Designing a minibinder against a GreA/GreB domain protein

The target is a transcription elongation factor GreA/GreB C-terminal domain-containing protein from Mucilaginibacter.

Target sequence: MRTIPLILTKEEYKLLTDQYESVTTPVFNKQKLFQELKDAKIVGPQSMPLNVVSSNSDVLIWNINKNQTFSISIVAEDSPERGTNKIRVTDPIVVALLGYPAGAMTEWEMKDGINKFKVISVGQGRVDDALAGHHRS

Starting binder sequence: PTEWERVKLDVERNVRLALRAFPSPERQRRMLEQAKRVVGEDSLEELRKLLPALRPQVAAMAQ

A model of the two together, with the target as the first chain:
Amino acid sequence: MRTIPLILTKEEYKLLTDQYESVTTPVFNKQKLFQELKDAKIVGPQSMPLNVVSSNSDVLIWNINKNQTFSISIVAEDSPERGTNKIRVTDPIVVALLGYPAGAMTEWEMKDGINKFKVISVGQGRVDDALAGHHRS
Amino acid sequence: PTEWERVKLDVERNVRLALRAFPSPERQRRMLEQAKRVVGEDSLEELRKLLPALRPQVAAMAQ
């Protein structure tokens, strides 16, 4: 079964291309990125689907190999934000999941080997907060 | 109350705990509902395939 193409902004595509080119990126991850970037769909920020992991998403992630669930808030590399779940856009877990929708599952080689991750849920801060204000029936 | 049932309950508990890191209760609620739809039988079947690798963790929890 073919996987769906990643959905990325121009800036996110460049970020993943830089990671593909990095000498520190494991071969397994380079091969995955090569296939994903070949078929990626480039969209403008206004066209990014709400359930797709993007560079400023809140993401709930399930590491299936370890049965561990954790949350991250993706922030720009130069963001002043700090916190235990504030994860820079260049972090391996973000690189592994950028452009994937909720429900997608992918493998990524981490320091401890290849792990299978599932995107459980995606939140977009500004948009979700606006919808919460108008979500009353 | 099998080994598998304990692992499944951990998935549900861990989802709820991980969502508490986000500051908005409304965002937590919406993301929980999305998570419930995504963590279906096919996701749990993938976890079940890895159960042998999880056995040391599950045994430690039973102590």
């Amino acid at each position: 079964m073919r996987t769906i193409p990643l959905i990325l902004t121009k800036e996110e595509y460049k970020l993943l291309t830089d990671q593909y080119e990095s000498v520190t990126t494991p071969v397994f991850n380079k091969q995955k990125l090569f296939q994903e970037l070949k078929d990626a769909k480039i969209v403008g920020p206004q066209s990014m689907p709400l359930n797709v992991v993007s560079s400023n998403s809140d993401v709930l992630i399930w590491n299936i190999n370890k049965n561990q669930t954790f949350s991250i808030s993706i922030v720009a590399e130069d963001s002043p934000e700090r916190g235990t779940n504030k994860i820079r856009v260049t972090d391996p877990i973000v690189v592994a999941l950028l452009g994937y929708p909720a429900g997608a599952m992918t493998e990524w080689e981490m320091k401890d080997g290849i792990n299978k991750f599932k995107v459980i849920s995606v939140g977009q801060g500004r948009v979700d907060d606006a919808l919460a204000g108008h979500h009353r029936s | 109350p099998t080994e598998w049932e304990r692992v499944k309950l951990d998935v549900e508990r861990n989802v709820r705990l991980a969502l508490r890191a986000f500051p908005s209760p409304e965002r937590q609620r919406r993301m929980l509902e999305q998570a419930k739809r995504v963590v279906g039988e096919d996701s749990l079947e993938e976890l079940r395939k890895l159960l042998p690798a999880l056995r040391p963790q599950v045994a430690a929890m039973a102590q």

All structures and binding effects described here are predicted by computer, and none has been measured in a lab.

Step 1 makes two mutations in the binder, A18→Y and L50→S. A18, on helix 1, rests against target T69 and F70 and hydrogen-bonds through its backbone to target S71, while L50, on helix 3, grazes target I64. The predicted effect on binding, judged against the starting design, is a large reduction. The binder can no longer be placed reliably. Tyrosine may be too bulky for the alanine's spot, though the serine could also contribute.

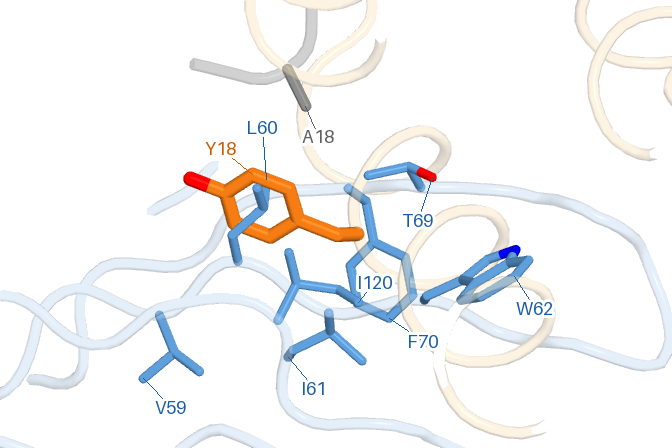
A18→Y overlaid on the earlier pose, with the old side chain in gray, the new one in orange and target residues, including L60, T69 and F70, in blue. Only one of the repeated predictions is pictured each time, with dashes for its possible hydrogen bonds; some don't hold up in repeat predictions, and the text doesn't count them.

Step 2 tries R27→L and D42→E. R27, on helix 2, forms a salt bridge with target D58 and a hydrogen bond to the backbone of target G125. D42, in a loop, brushes target K118. Our model estimates that the pair greatly diminishes binding, and it finds no dependable pose. Glutamate keeps the charge at 42, so the likelier cause is leucine's inability to pair with D58.

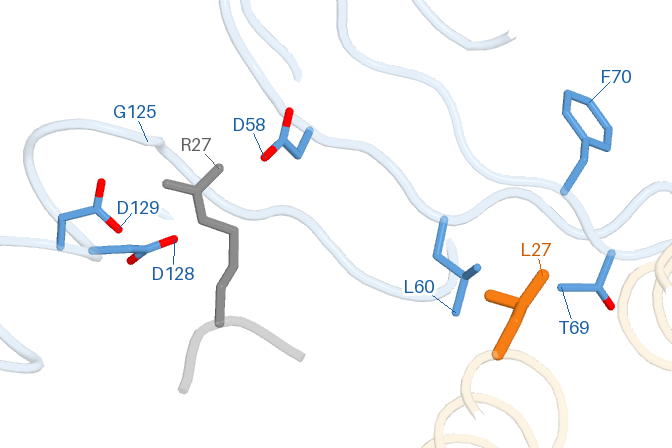
R27→L overlaid on the earlier pose, near target D58, G125 and D128.

Step 3 combines R27→A with V38→L. Alongside the arginine that pairs with target D58, this changes a helix 2 valine nestled against target A102, G103 and I120. The combination is predicted to be strongly unfavorable for binding. Again the binder's placement is uncertain. Losing the salt bridge is a plausible cause, as is crowding by the larger leucine.

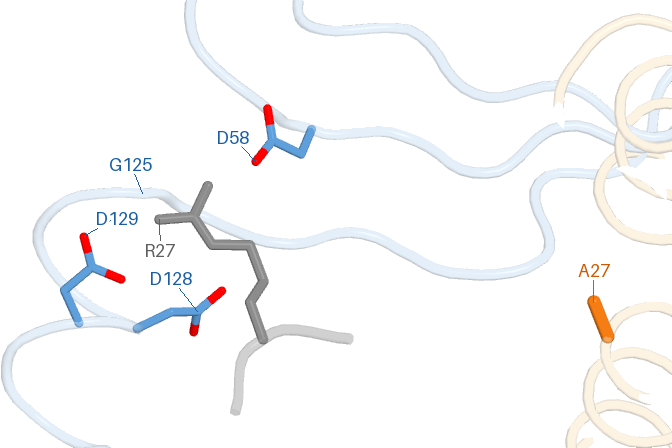
R27→A overlaid on the earlier pose, beside target D58, G125, D128 and D129.

Step 4 introduces M31→H and L50→H. M31, on helix 2, lies across target D58, V59 and S121 through G123, with a backbone hydrogen bond to S121. Binder L50 only skims target I64. The computed effect on binding is an improvement, and this design becomes the current lead. H31 hydrogen-bonds to target S121, H50 rests on target I64 and N65, and binder N14 gains a hydrogen bond to the backbone of target N67. Histidine may suit these partly polar surfaces, but the two contributions cannot be separated.

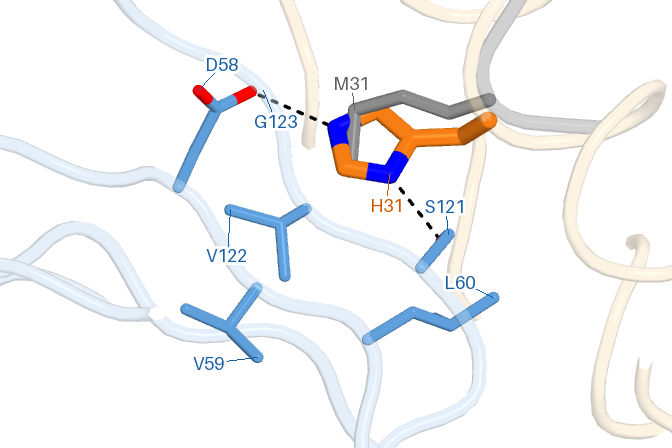
M31→H among target D58, V59, S121 and V122.

Step 5 applies E26→R, H31→M and K49→Q. Of the old residues, only H31 holds steady contact with the target, at D58, S121 and V122. Our model estimates that these mutations diminish binding relative to the current lead. Methionine resumes its earlier contacts, R26 and Q49 find no steady partner, and binder N14 loses its hydrogen bond. This suggests that histidine is preferable at 31, although the two charge changes could act indirectly.

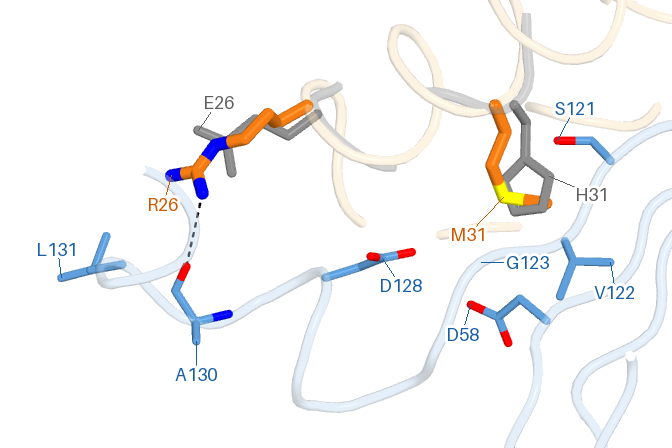
H31→M and E26→R, with target D58, S121, D128 and L131.

Step 6 changes helix 3 with K49→Q, H50→L and P52→K. H50 sits against target I64 and N65, while the other two have no lasting target contact. The prediction is strongly favorable for binding, so all three join H31 in the current lead.

The binder shifts on the target. Q49 and L50 now both lean on target W62, the Q49 backbone hydrogen-bonds to target N67, and K52 just reaches N67. Binder V15 gains contact with target L60, and F22 with target V59 and I72. Leucine suits a tryptophan ring, and removing a proline may let the helix settle differently. Since Q49 found no partner in step 5, its new role probably depends on the accompanying changes.

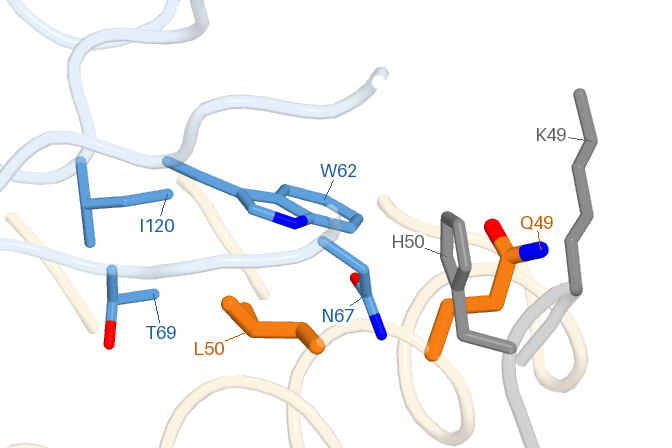
H50→L and K49→Q near target W62 and N67, with the old binder overlaid on the new pose.

Step 7 tests L19→N, D42→Y and L50→F. In the current lead, these residues meet target L60, K118 and W62 respectively, D42 through a salt bridge. The predicted effect on binding is roughly neutral, and the lead stays. N19 retains little contact with L60, but both new rings lie against target W62 and I120, with F50 also reaching T69. Added aromatic packing may offset the loss of the salt bridge and the leucine contact.

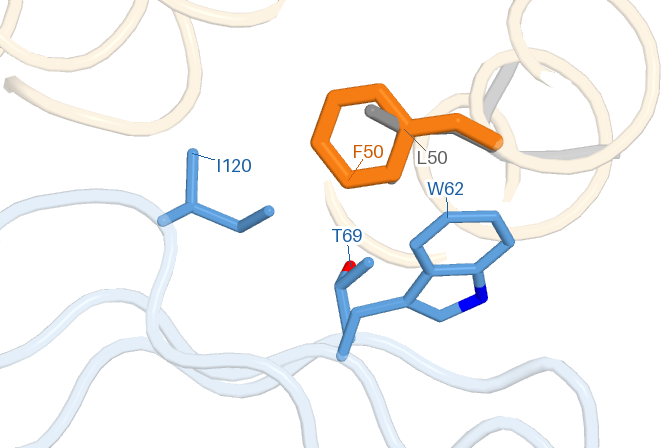
L50→F beside target W62, T69 and I120.

Step 8 makes Q34→H, E46→D and L50→I. Q34, on helix 2, contacts target N51, S121 and V122 and hydrogen-bonds to the V122 backbone. Binder L50 rests on target W62, which E46 only grazes. Our model estimates that binding drops sharply. Yet H34 keeps the hydrogen bond, trading packing on V122 for target L50, and the other two positions touch W62 much as before. The contacts do not explain so large a loss.

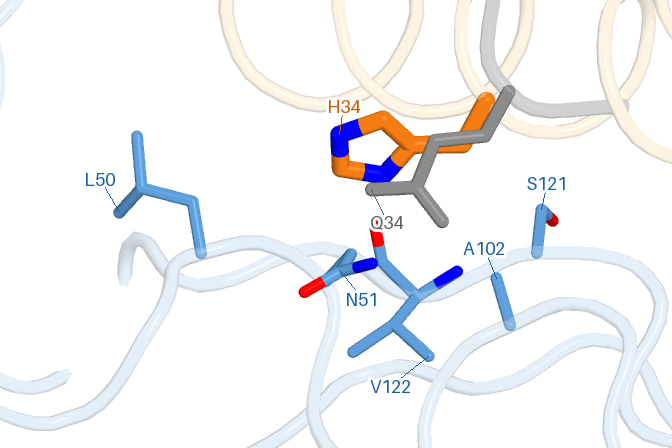
Q34→H among target L50, N51, S121 and V122.

Step 9 pairs K52→R with L54→F on helix 3, where K52 brushes target N67 and L54 lies against target T69. The pair comes out about neutral for predicted binding and is not kept. R52 stays peripheral, while F54 reaches target L60 as well as T69. There seems to be room for a ring here, with little to gain from it.

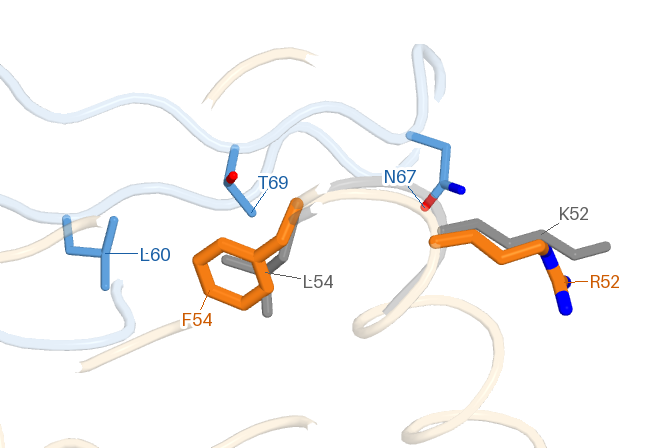
L54→F and K52→R, with target L60, N67 and T69.

Step 10 tries A53→Y and Q57→T on the same helix. A53 sits against target N67 and Q68, with a backbone hydrogen bond to T69. Q57 hydrogen-bonds to target T69 and S71 and contacts F70. The modelled effect on binding is a large reduction. Y53 keeps only N67, T57 scarcely reaches that residue, and those hydrogen bonds are gone. Tyrosine may push the helix off the target strand, and threonine is probably too short to replace glutamine.

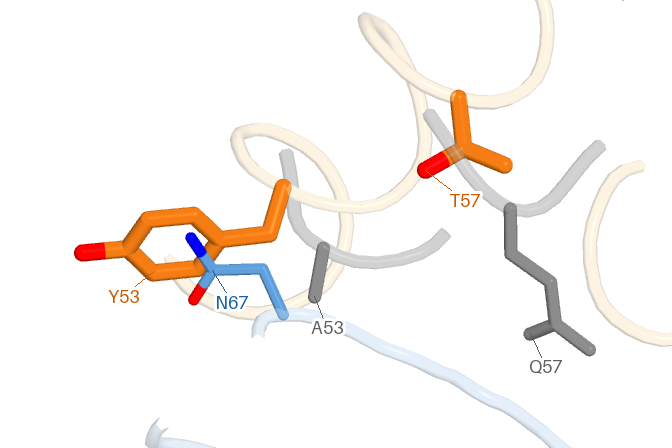
A53→Y and Q57→T near target N67, with the old binder overlaid on the new pose.

Step 11 brings R27→K and L54→V, altering the partners of target D58 and T69 respectively. Our model estimates that they weaken binding substantially. Lysine keeps the salt bridge, but V54 nearly loses T69, and binder A18 no longer hydrogen-bonds to target S71. Arginine's shape may matter beyond its charge, or valine may be too small at 54.

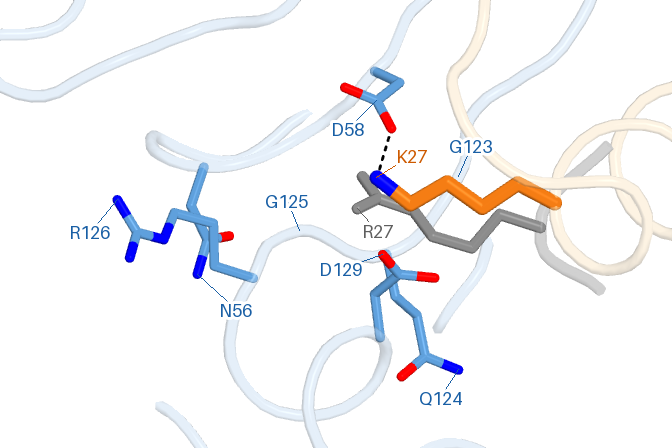
R27→K near target N56, D58 and G125.

Step 12 couples R27→K with F22→M. R27 pairs with target D58, and F22, in the loop after helix 1, covers target D58, V59, S71 and I72. The computed result is highly unfavorable for binding. The salt bridge again survives, but M22 only skims S71, the pose shifts, and binder Q49 leaves target W62. The flat, rigid ring may help seat the binder, although the lysine could share the blame.

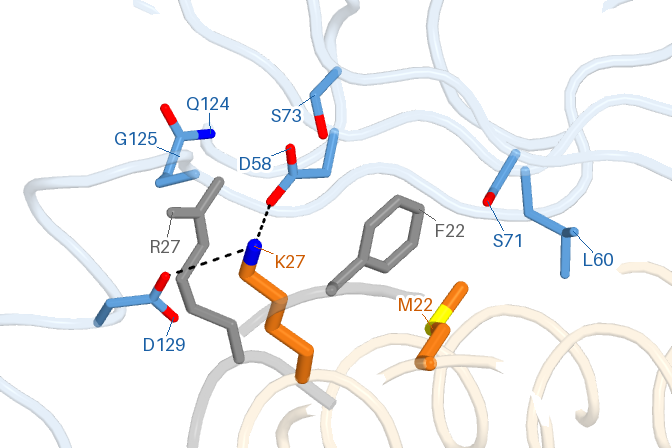
R27→K and F22→M, with target D58, L60, S71 and S73.

Step 13 enlarges two alanines with A35→V and A53→Q. A35, on helix 2, lightly touches target I120 and S121, while A53 lies along target N67 to T69. The expected effect on binding is a large reduction. V35 meets I120 and Q53 still lies along the strand, but the backbone hydrogen bond to T69 disappears, as does the one from binder A18 to target S71. Extra bulk at either site may prevent a close approach.

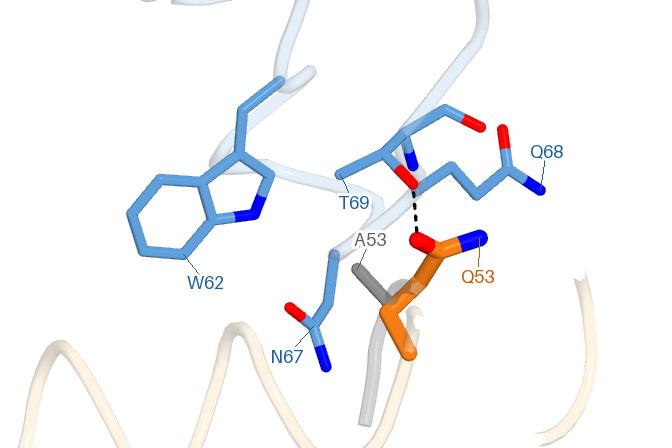
A53→Q beside target W62, N67, Q68 and T69.

Step 14 makes A18→Y, L19→W and D42→S. The old residues supply, in order, a backbone hydrogen bond to target S71, packing against target L60 and a salt bridge to target K118. Our model estimates that binding is greatly diminished. Both new rings contact L60 and S71, and Y18 hydrogen-bonds to S71. However, binder V15 loses L60, F22 loses target V59 and S71, and S42 cannot form the salt bridge. The rings appear to gain their contacts at their neighbors' expense.

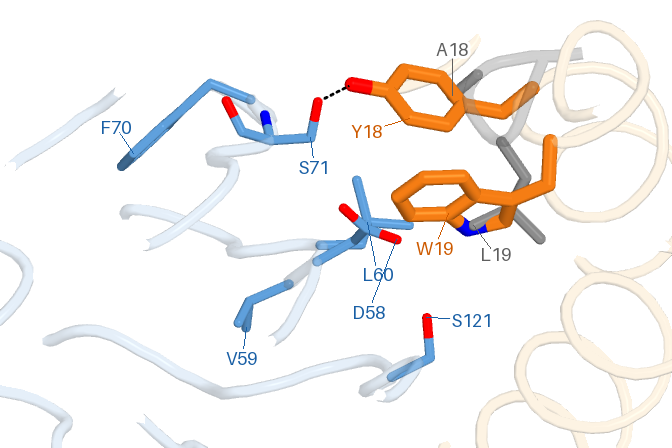
L19→W and A18→Y among target V59, L60, F70 and S71.

Step 15 combines A21→E, Q34→E and A35→V. A21, on helix 1, brushes target S71 and N85, Q34 hydrogen-bonds to the target V122 backbone, and A35 grazes target I120 and S121. The set is predicted to be very unfavorable for binding. E21 gains a hydrogen bond to S71 and V35 meets I120, but E34 loses the V122 bond and binder A18 loses its bond to S71. Charged glutamate lacks glutamine's side-chain hydrogen-bond donor, which may explain part of the drop.

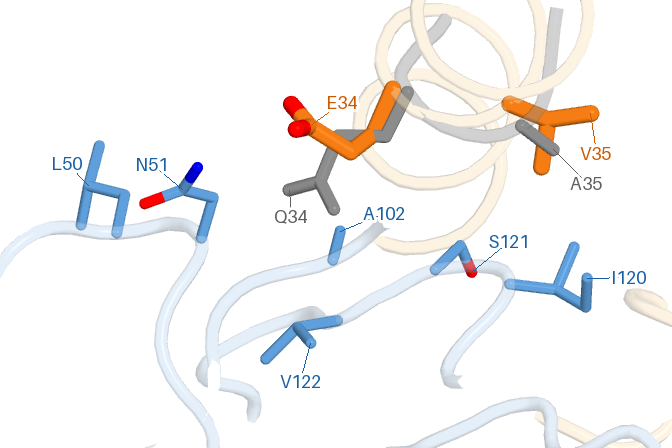
Q34→E and A35→V, with target A102, I120, S121 and V122.

Step 16 tests A21→N, A35→Y and K52→E. All three old residues touch the target only lightly, near S71, I120 and N67 respectively. The predicted effect on binding is a large reduction. N21 and E52 remain marginal, while Y35 presses on target I120 and binder V38 loses that contact. The hydrogen bond from binder A18 to target S71 also goes. As with valine, added bulk at 35 may unseat the binder.

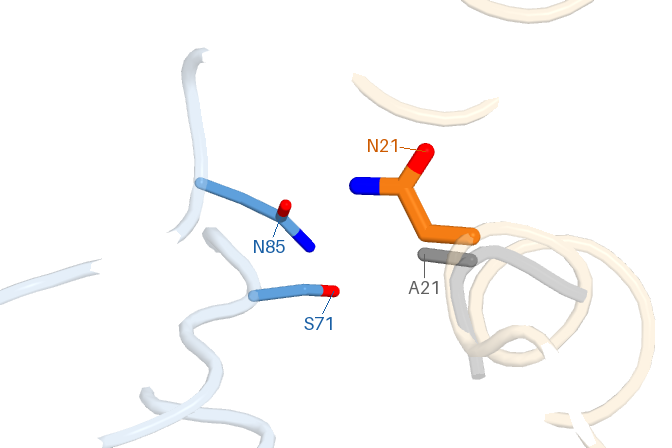
A21→N beside target S71 and N85.

Step 17 introduces R27→F, Q34→L and E46→F, replacing residues that pair with target D58, hydrogen-bond to target V122 and skim target W62. Our model estimates that binding falls steeply, and no reliable pose emerges. A likely reason is that hydrophobic side chains can supply neither the salt bridge nor the hydrogen bond.

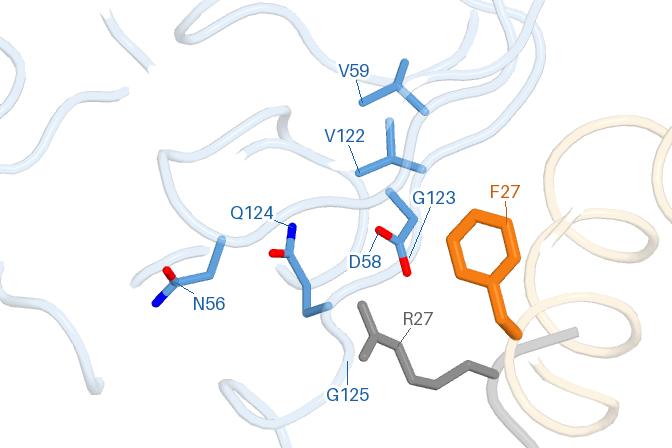
R27→F near target D58, V122 and G125.

The best design overall is the lead from step 6, predicted to bind far better than the start. It carries M31→H, K49→Q and P52→K, with position 50 back to its original leucine.

Final binder sequence: PTEWERVKLDVERNVRLALRAFPSPERQRRHLEQAKRVVGEDSLEELRQLLKALRPQVAAMAQ

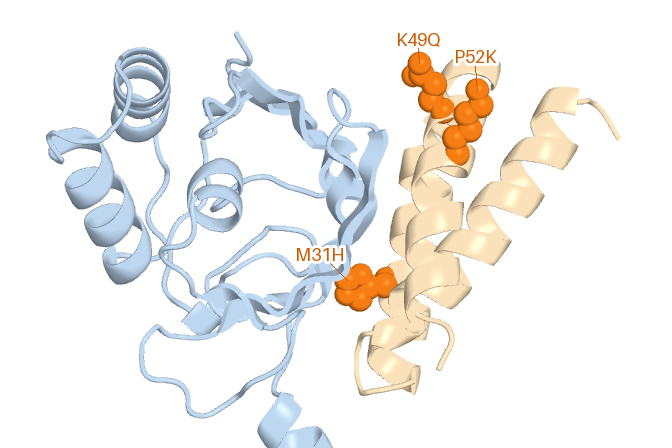
The final complex, with the target in pale blue, the binder in pale orange and side chains that differ from the start as orange spheres.

The predictions favor a binder that lies close against the target's strands, combining hydrophobic packing with well-placed polar groups. Because mutations always come in groups here, the preferences at single positions are inferences. On helix 2, they point to arginine at 27 for target D58, histidine at 31 to hydrogen-bond with target S121 and the backbones of D58 and G123, and glutamine at 34 for the target V122 backbone. On helix 3, they point to glutamines at 49 and 57, facing target W62 and the strand from N67 to S71, and to lysine or arginine in place of proline at 52.

The hydrophobic packing comes from binder V15 and L19 on target L60, F22 on target V59 and I72, and V38 on target I120. Leucine or phenylalanine appears acceptable at binder positions 50 and 54, against target W62 and T69. Binder L19 and the salt bridge from D42 to target K118 seem replaceable when other packing is added.

The predictions favor keeping alanine at binder positions 18, 35 and 53, where bulk can add contacts while disturbing existing ones. They also argue against replacing binder F22, R27 or Q34, even with a chemically similar residue.